# A nanobody against a thermonuclease family protein

The nanobody covered a patch of β-strands on a thermonuclease family protein from the Brucella/Ochrobactrum group, together with an adjoining loop, the edges of nearby helices and a long, proline-rich N-terminal segment. CDR2 lay across the strands, and CDR1 followed the loop toward charged residues on the helices. CDR3 and the framework shared the N-terminal segment, with CDR3 also reaching the strands and the loop.

Target sequence: MRETPSSSSFYAPSDAKTVTKPAKPSGSIAGRASVIDADTIEIHGQRIRIWGIDAPEGAQTCKDASGSEYRCGQIGSMKFASYLDEAQPIICAQRDVDRYSRIVASCVNTIGQDLATWLVRNGHALDWPMYSKGAYSRAQSEAKNRKAGIWQGTFVEPWEWRKLRKGAM

Starting nanobody sequence: EVQLVESGGGLVQPGGSLRLSCAASGFTFDEFLMSWVRQAPGKGLEWIGRIFPDGPVLYNPSLQSLVTISRDNSKNTLYLQMNSLRAEDTATYYCARDLFFSVRSSYWGQGTTVTVSS

This is the structural model for those sequences.
Amino acid sequence: MRETPSSSSFYAPSDAKTVTKPAKPSGSIAGRASVIDADTIEIHGQRIRIWGIDAPEGAQTCKDASGSEYRCGQIGSMKFASYLDEAQPIICAQRDVDRYSRIVASCVNTIGQDLATWLVRNGHALDWPMYSKGAYSRAQSEAKNRKAGIWQGTFVEPWEWRKLRKGAM
Amino acid sequence: EVQLVESGGGLVQPGGSLRLSCAASGFTFDEFLMSWVRQAPGKGLEWIGRIFPDGPVLYNPSLQSLVTISRDNSKNTLYLQMNSLRAEDTATYYCARDLFFSVRSSYWGQGTTVTVSS
Repeated sequence: MRETPSSSSFYAPSDAKTVTKPAKPSGSIAGRASVIDADTIEIHGQRIRIWGIDAPEGAQTCKDASGSEYRCGQIGSMKFASYLDEAQPIICAQRDVDRYSRIVASCVNTIGQDLATWLVRNGHALDWPMYSKGAYSRAQSEAKNRKAGIWQGTFVEPWEWRKLRKGAM
Repeated sequence: EVQLVESGGGLVQPGGSLRLSCAASGFTFDEFLMSWVRQAPGKGLEWIGRIFPDGPVLYNPSLQSLVTISRDNSKNTLYLQMNSLRAEDTATYYCARDLFFSVRSSYWGQGTTVTVSS
């Protein structure tokens, strides 16, 4: 007799490999993703803005634990790309279209893990409460406590950095 | 240890409504995609829908008008609301921590049985 899975089973019920897959769900985008920056990916040529977070801009620098400058936007994007490469493909659920006609979405990797949560927990993006209503506040607290990513030193929030840059034009 | 426990099944009349629950433990519930799947007697598994950690749901289009999936991350609980139930909705309903592209690696509950009958 085959052991039926317990409530904590690692396997589906008997005959699980015959799961009837639905037609493509409305508002979904799935495929191999490439990283544009730490809050933006591309799947099959479609740019996708990850909902509820904000990452340092590509030109943005942060300070490390010693007070030395480093390119935190670029570093975050590289770490994100490495993370995605280990867990392709990606599926996203569209939430909105922004003012630049980008799809704004929630996305998970092949093991069902939330991309936004990973980015925030590792200090590569911040919870953006204006949009997320604090959805990533726990992950951000964990990143801060571990001094992960940008929390190793000091930084200007990306939304404030953009304001400073705009004012300096 | 990952544990998923479904509840709320039972006998319901056609046209009725039922809310199923799935209690999750042993993992960081609020970081993972979760799914509902059902199996009617003598049939294969049918995917109902999946819910992202932050709330968006991707439904099986053939079931979308009949079901609502939600989650309460503070209670580590996944929900399935079913309305206007019909005899063909008789099935065992499972929650899963789904690996979107591979069913063999998913974690599943034991299921809860819903019977729609007069």

All structures and changes in binding were predicted by computation, and none was checked by measurement. Residues are numbered sequentially along each chain, not by an antibody scheme. Each design carried one replacement and was compared with the reference, meaning the best design up to that point.

## CDR2 beside the target's strands

D54S replaced an aspartate in CDR2 that lay against the target's Trp51, formed a salt bridge with Arg95 and hydrogen-bonded to Ser106 and Tyr136. It also sat close to the target's Asp114, which carries the same charge. The replacement was predicted to boost binding, and this design became the reference.

Ser54 still touched Trp51 and hydrogen-bonded to Arg95 and Ser106, although the salt bridge and the bond to Tyr136 were gone. Relief from repulsion by Asp114 probably outweighed those losses. A salt bridge can be a poor bargain when it holds a carboxylate beside another one.

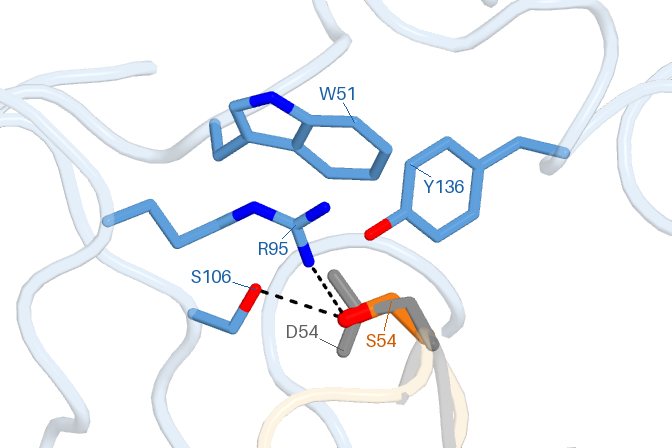
D54S, with the old side chain in gray, the new one in orange and the target's Trp51, Arg95, Ser106 and Tyr136 in blue. Each close-up shows one of several predicted models, with close polar atoms joined by dashes; the text goes by what most predictions agree on, which may be fewer bonds.

## CDR3 between the N-terminal segment and the loop

Y107R exchanged a CDR3 tyrosine that rested on the target's Phe10 for arginine. The design ranked about level with the reference and was not kept. Arg107 only grazed the target's Ser9, Phe10 and Tyr11, which suggests that the aromatic pairing had contributed little.

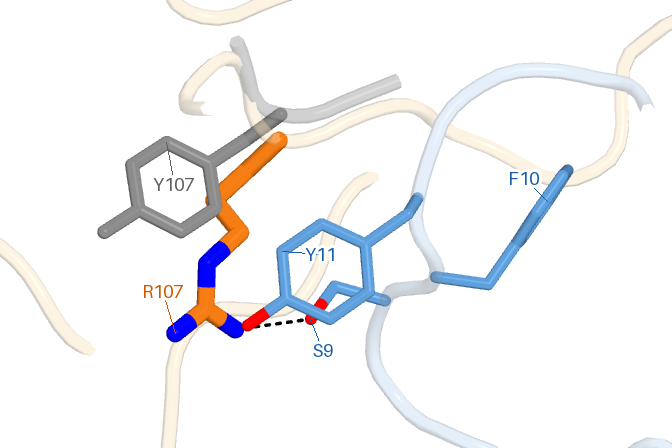
Y107R beside the target's Ser9, Phe10 and Tyr11.

D98F put an aromatic ring in place of a CDR3 aspartate that had only marginal contact with the target's Ile111 and Gly112. Predicted binding was essentially unchanged, so Asp98 stayed. Phe98 remained at the fringe of those residues and of Thr110. Nearby, the binder's Phe100 traded the target's Ile91 for Ile111, while the binder's Phe101 picked up Ile91. The added ring apparently lay too far from the target to bury useful surface.

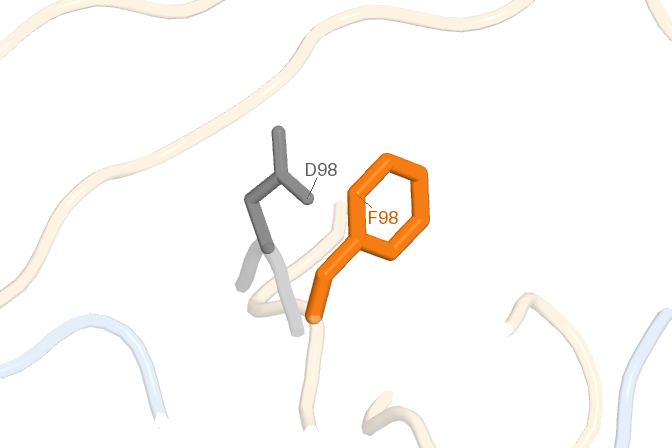
D98F, with no target residue close enough to be drawn.

F100I substituted a branched aliphatic side chain for the CDR3 ring that contacted the target's Ile91 and Thr110. There was no clear predicted gain or loss, and the reference stood. Ile100 held on to Ile91, but the nanobody shifted on the target. Its Phe101 gained contact with Ile91, while its framework lost contacts with the target's Pro13 and Ala16. These changes may have offset one another.

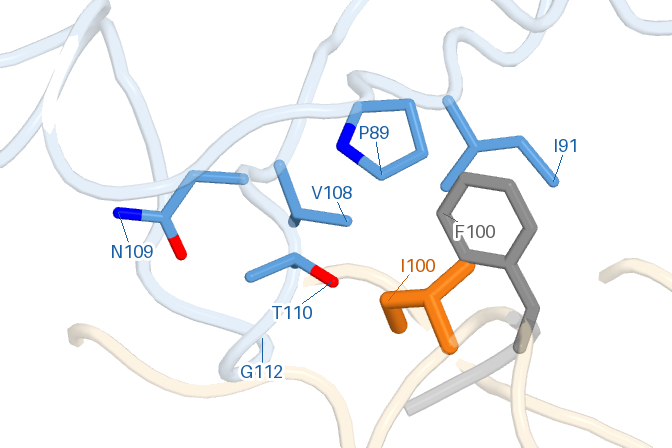
F100I among the target's Pro89, Ile91, Val108, Asn109, Thr110 and Gly112.

L99Q introduced a polar amide where the binder's Leu99 leaned on Ile111 in the target's loop. The modelled interface improved, and the reference became D54S/L99Q. Gln99 preserved the contact with Ile111, and in CDR1, Glu31 gained a hydrogen bond to the target's Gln113. Glutamine may suit this site because its methylene groups can meet a nonpolar neighbor while its amide remains comfortable in water. The local contacts alone did not explain the gain.

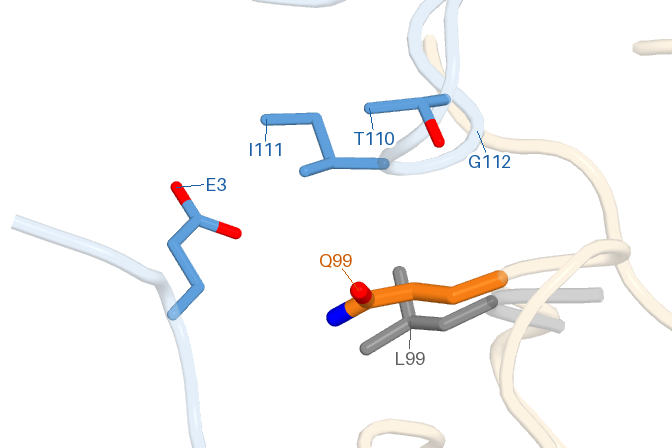
L99Q near the target's Glu3, Thr110, Ile111 and Gly112.

R97H altered an arginine at the base of CDR3 that had no consistent contact with the target. The design ranked lower, and Arg97 was retained. His97 just brushed the target's Ile111, and a salt bridge between the binder's Asp30 and the target's Arg121 disappeared. The effect was probably indirect, with Arg97 helping to hold the neighboring binder loops in position.

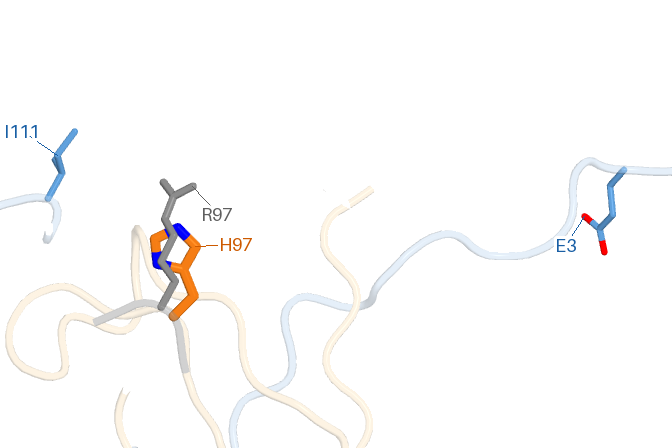
R97H with the target's Glu3 and Ile111.

## CDR2 and CDR3 along the strands and the N-terminal segment

P56Y replaced a CDR2 proline that sat against the target's Arg95. The replacement was predicted to stabilize the complex and was carried forward, making D54S/P56Y/L99Q the reference.

Tyr56 kept the contact with Arg95 and added a hydrogen bond to the backbone of the target's Gln94. In CDR3, Phe100 reached the target's Pro25 and Phe101 reached Ile91. Against this, the binder's Asp30 came near the like-charged target residue Glu142, its Glu31 lost the bond to Gln113, and its Leu33 and Phe52 gave up some packing. The likely advantage of tyrosine was that it could lie along an arginine while also offering a polar partner to the strand's backbone.

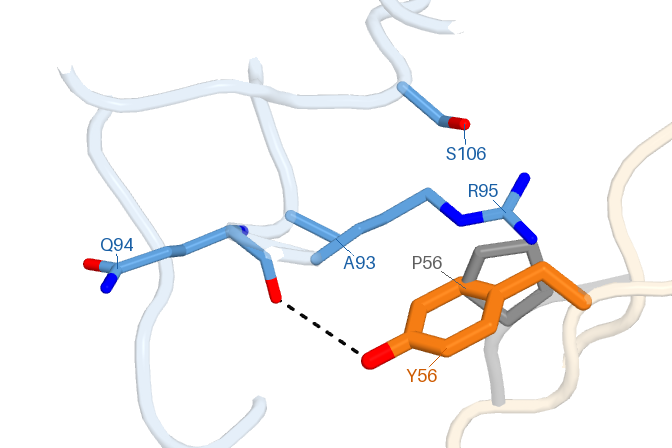
P56Y beside the target's Ala93, Gln94, Arg95 and Ser106.

V103P placed proline in CDR3 where valine touched Val19 and Pro22 of the target's N-terminal segment. The ranking hardly moved, and the replacement was not adopted. Pro103 met the target's Lys21 instead, so one modest contact seems to have served as well as another.

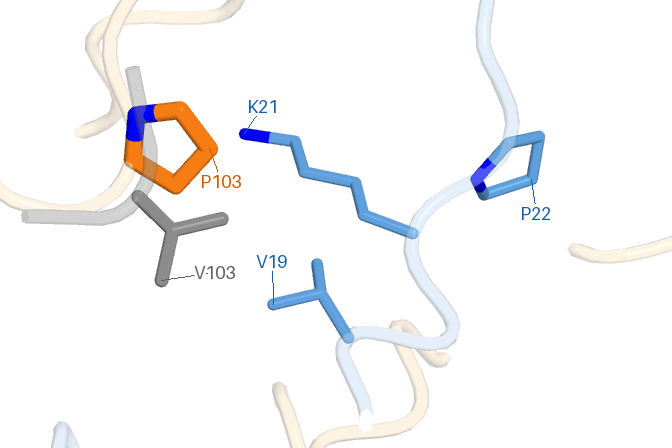
V103P near the target's Val19, Lys21 and Pro22.

F52Y added a hydroxyl to the CDR2 ring that covered Ala93, Ser106, Cys107 and Val108 on the target's strands. The result was a large predicted loss, and Phe52 stayed. Tyr52 kept most of these contacts but no longer reached Cys107. The binder's Ser54 also parted from the target's Trp51, although framework Leu45 gained contact with the target's Ala16. The site probably fitted phenylalanine closely, leaving a hydroxyl without the room or the polar partner it would need when buried.

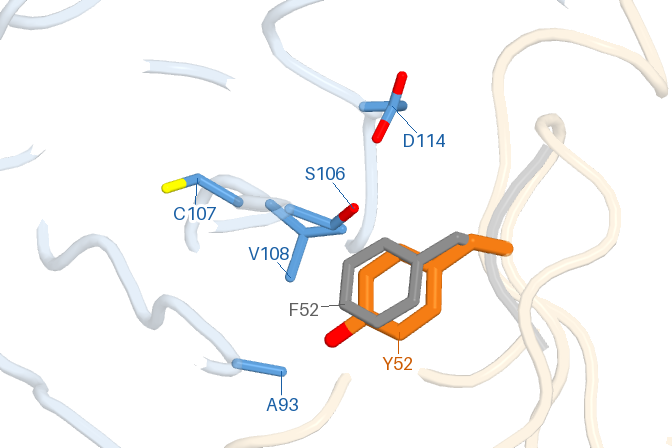
F52Y against the target's Ala93, Ser106, Cys107, Val108 and Asp114.

## The helical and N-terminal flanks

T28Q lengthened a CDR1 side chain that only skimmed Arg121 on a target helix. Binding was predicted to stay about the same, and Thr28 was kept. Gln28 made fuller contact with Arg121, but a meeting of long, flexible side chains may return little more than it costs to order them.

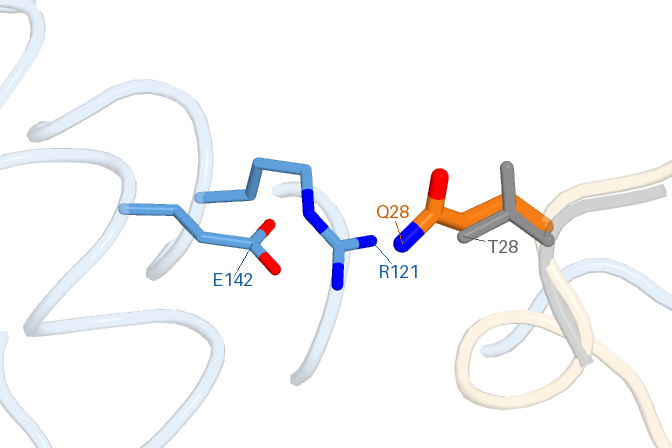
T28Q beside the target's Arg121 and Glu142.

V103F enlarged the CDR3 valine that lay against the target's Val19 and Pro22. The modelled interface neither improved nor deteriorated appreciably, and the reference was unchanged. Phe103 touched the same residues, so its extra bulk apparently found nothing further to engage.

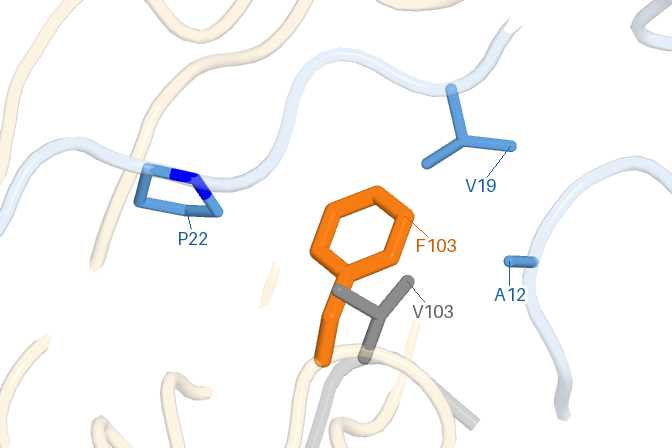
V103F with the target's Ala12, Val19 and Pro22.

## The strand surface under CDR2

Y56M exchanged the CDR2 tyrosine, which lay along the target's Arg95 and bonded to the backbone of Gln94, for methionine. This was predicted to diminish binding, and Tyr56 remained. Met56 contacted the target's Ala93 and Arg95 but made no bond to Gln94. In CDR3, Phe101 and Val103 lost the target's Ile91 and Pro22, respectively. New contacts from the binder's Ser54 to Ser106 and from its Leu45 to Ala16 did not compensate. Since tyrosine outranked both proline and methionine, its backbone hydrogen bond, perhaps aided by its flat ring, was the likely distinction.

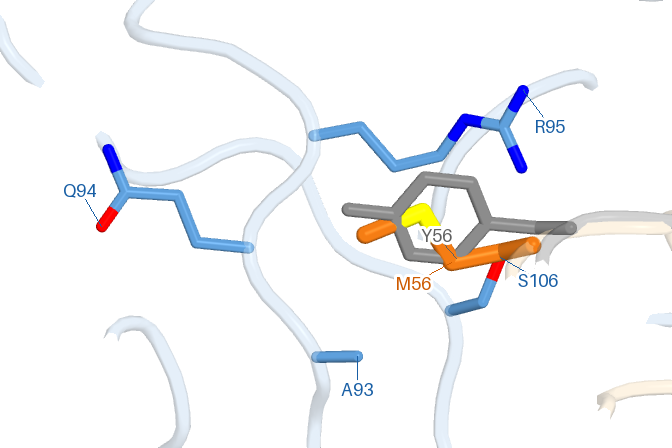
Y56M beside the target's Ala93, Gln94, Arg95 and Ser106.

F52I put a smaller, β-branched side chain in place of the ring spanning the target's Ala93, Ser106, Cys107 and Val108. The design ranked far lower and was set aside. Ile52 reached only Ser106. The binder's Tyr56 gained contact with Ala93, while its Phe32 lost the target's Gly112. Taken with F52Y, this suggested a requirement for shape as well as hydrophobicity: isoleucine covered too little of the surface, and tyrosine added a polar tip.

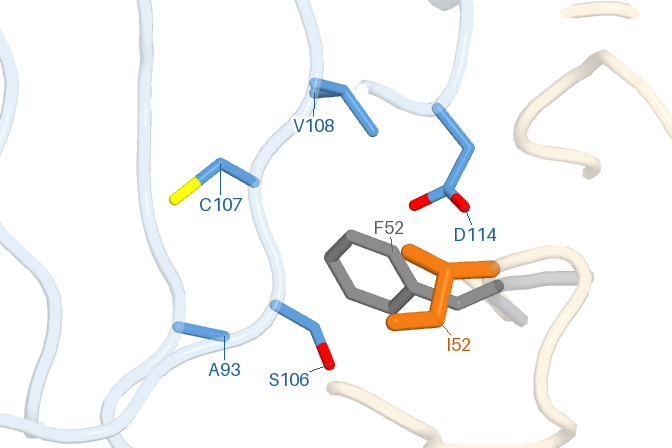
F52I against the target's Ala93, Ser106, Cys107, Val108 and Asp114.

## CDR3 against the proline-rich segment

F100Y added a hydroxyl to the CDR3 ring that, in this reference, touched the target's Pro25 and Ile91. The replacement was predicted to destabilize the complex and was not kept. Tyr100 retained Ile91 but lost Pro25, and the binder's Val103 lost the target's Pro22. Isoleucine had been tolerated here in an earlier reference, so the likelier problem was a polar group in largely nonpolar surroundings.

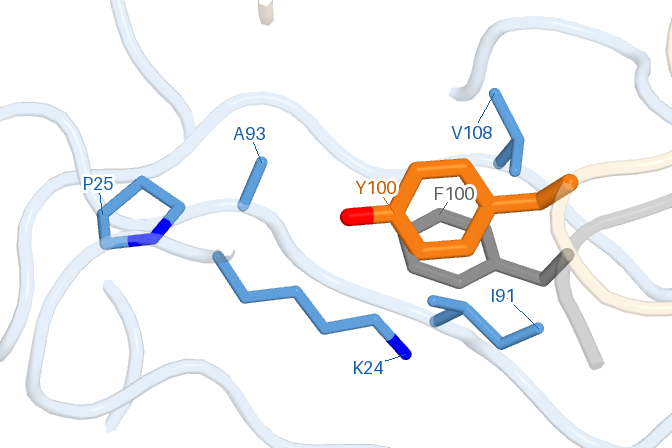
F100Y among the target's Lys24, Pro25, Ile91, Ala93 and Val108.

V103A trimmed the CDR3 valine that contacted the target's Val19 and Pro22 to a methyl group. The design ranked alongside the reference, which stayed in place. Ala103 made no lasting contact with the target. With proline, phenylalanine and alanine all comparable to valine, this side chain probably contributed little to predicted binding.

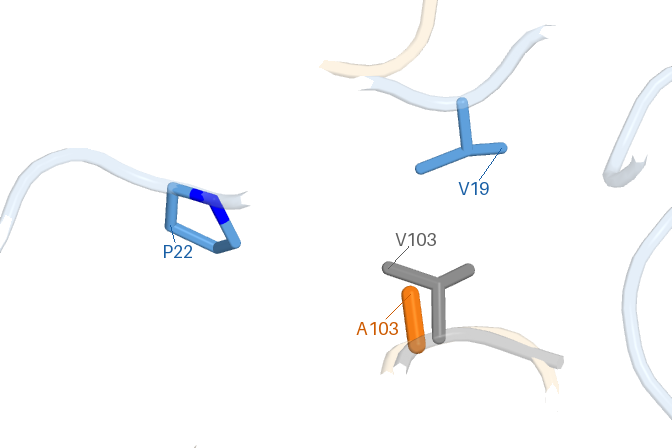
V103A near the target's Val19 and Pro22.

## The interface as a whole

The best design of the series was D54S/P56Y/L99Q. It ranked far higher than the starting nanobody, and its interface was predicted with confidence.

Final nanobody sequence: EVQLVESGGGLVQPGGSLRLSCAASGFTFDEFLMSWVRQAPGKGLEWIGRIFPSGYVLYNPSLQSLVTISRDNSKNTLYLQMNSLRAEDTATYYCARDQFFSVRSSYWGQGTTVTVSS

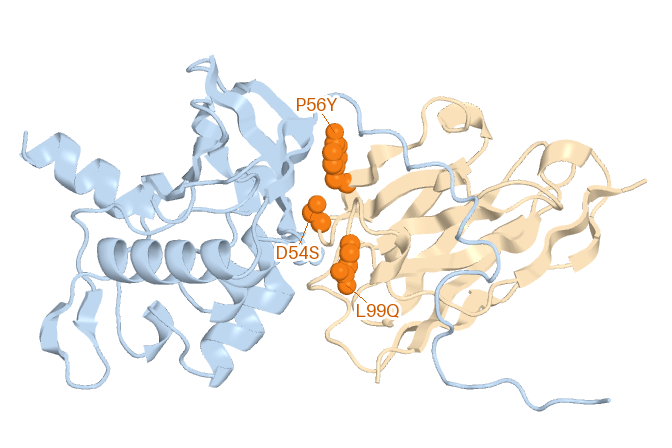
The whole final complex, with the target in pale blue, the binder in pale orange and the side chains that differ from the start as orange spheres.

The predictions favored a binder whose CDR2 closely matched the target's strands. That meant phenylalanine at position 52 to cover the target's Ala93 and Ser106 to Val108, a small, neutral hydrogen-bonding residue such as serine at 54, and tyrosine at 56 to engage the target's Arg95 and the backbone of Gln94. In CDR3 they favored arginine at 97, glutamine at 99 beside the target's Ile111, and a nonpolar side chain at 100 against its Ile91.

Backbone hydrogen bonds from the binder's Glu31 and Leu33 to the target's loop were present in both the starting and final models, as was framework packing along the N-terminal segment, although no replacement tested them. The replacements tried at binder positions 28, 98, 103 and 107 made little predicted difference. The choices the predictions disfavored were a negative charge at 54 near the target's Asp114, proline or methionine at 56, histidine at 97, a hydroxyl on the ring at 100 and, most strongly, either a hydroxylated ring or a smaller branched side chain at 52.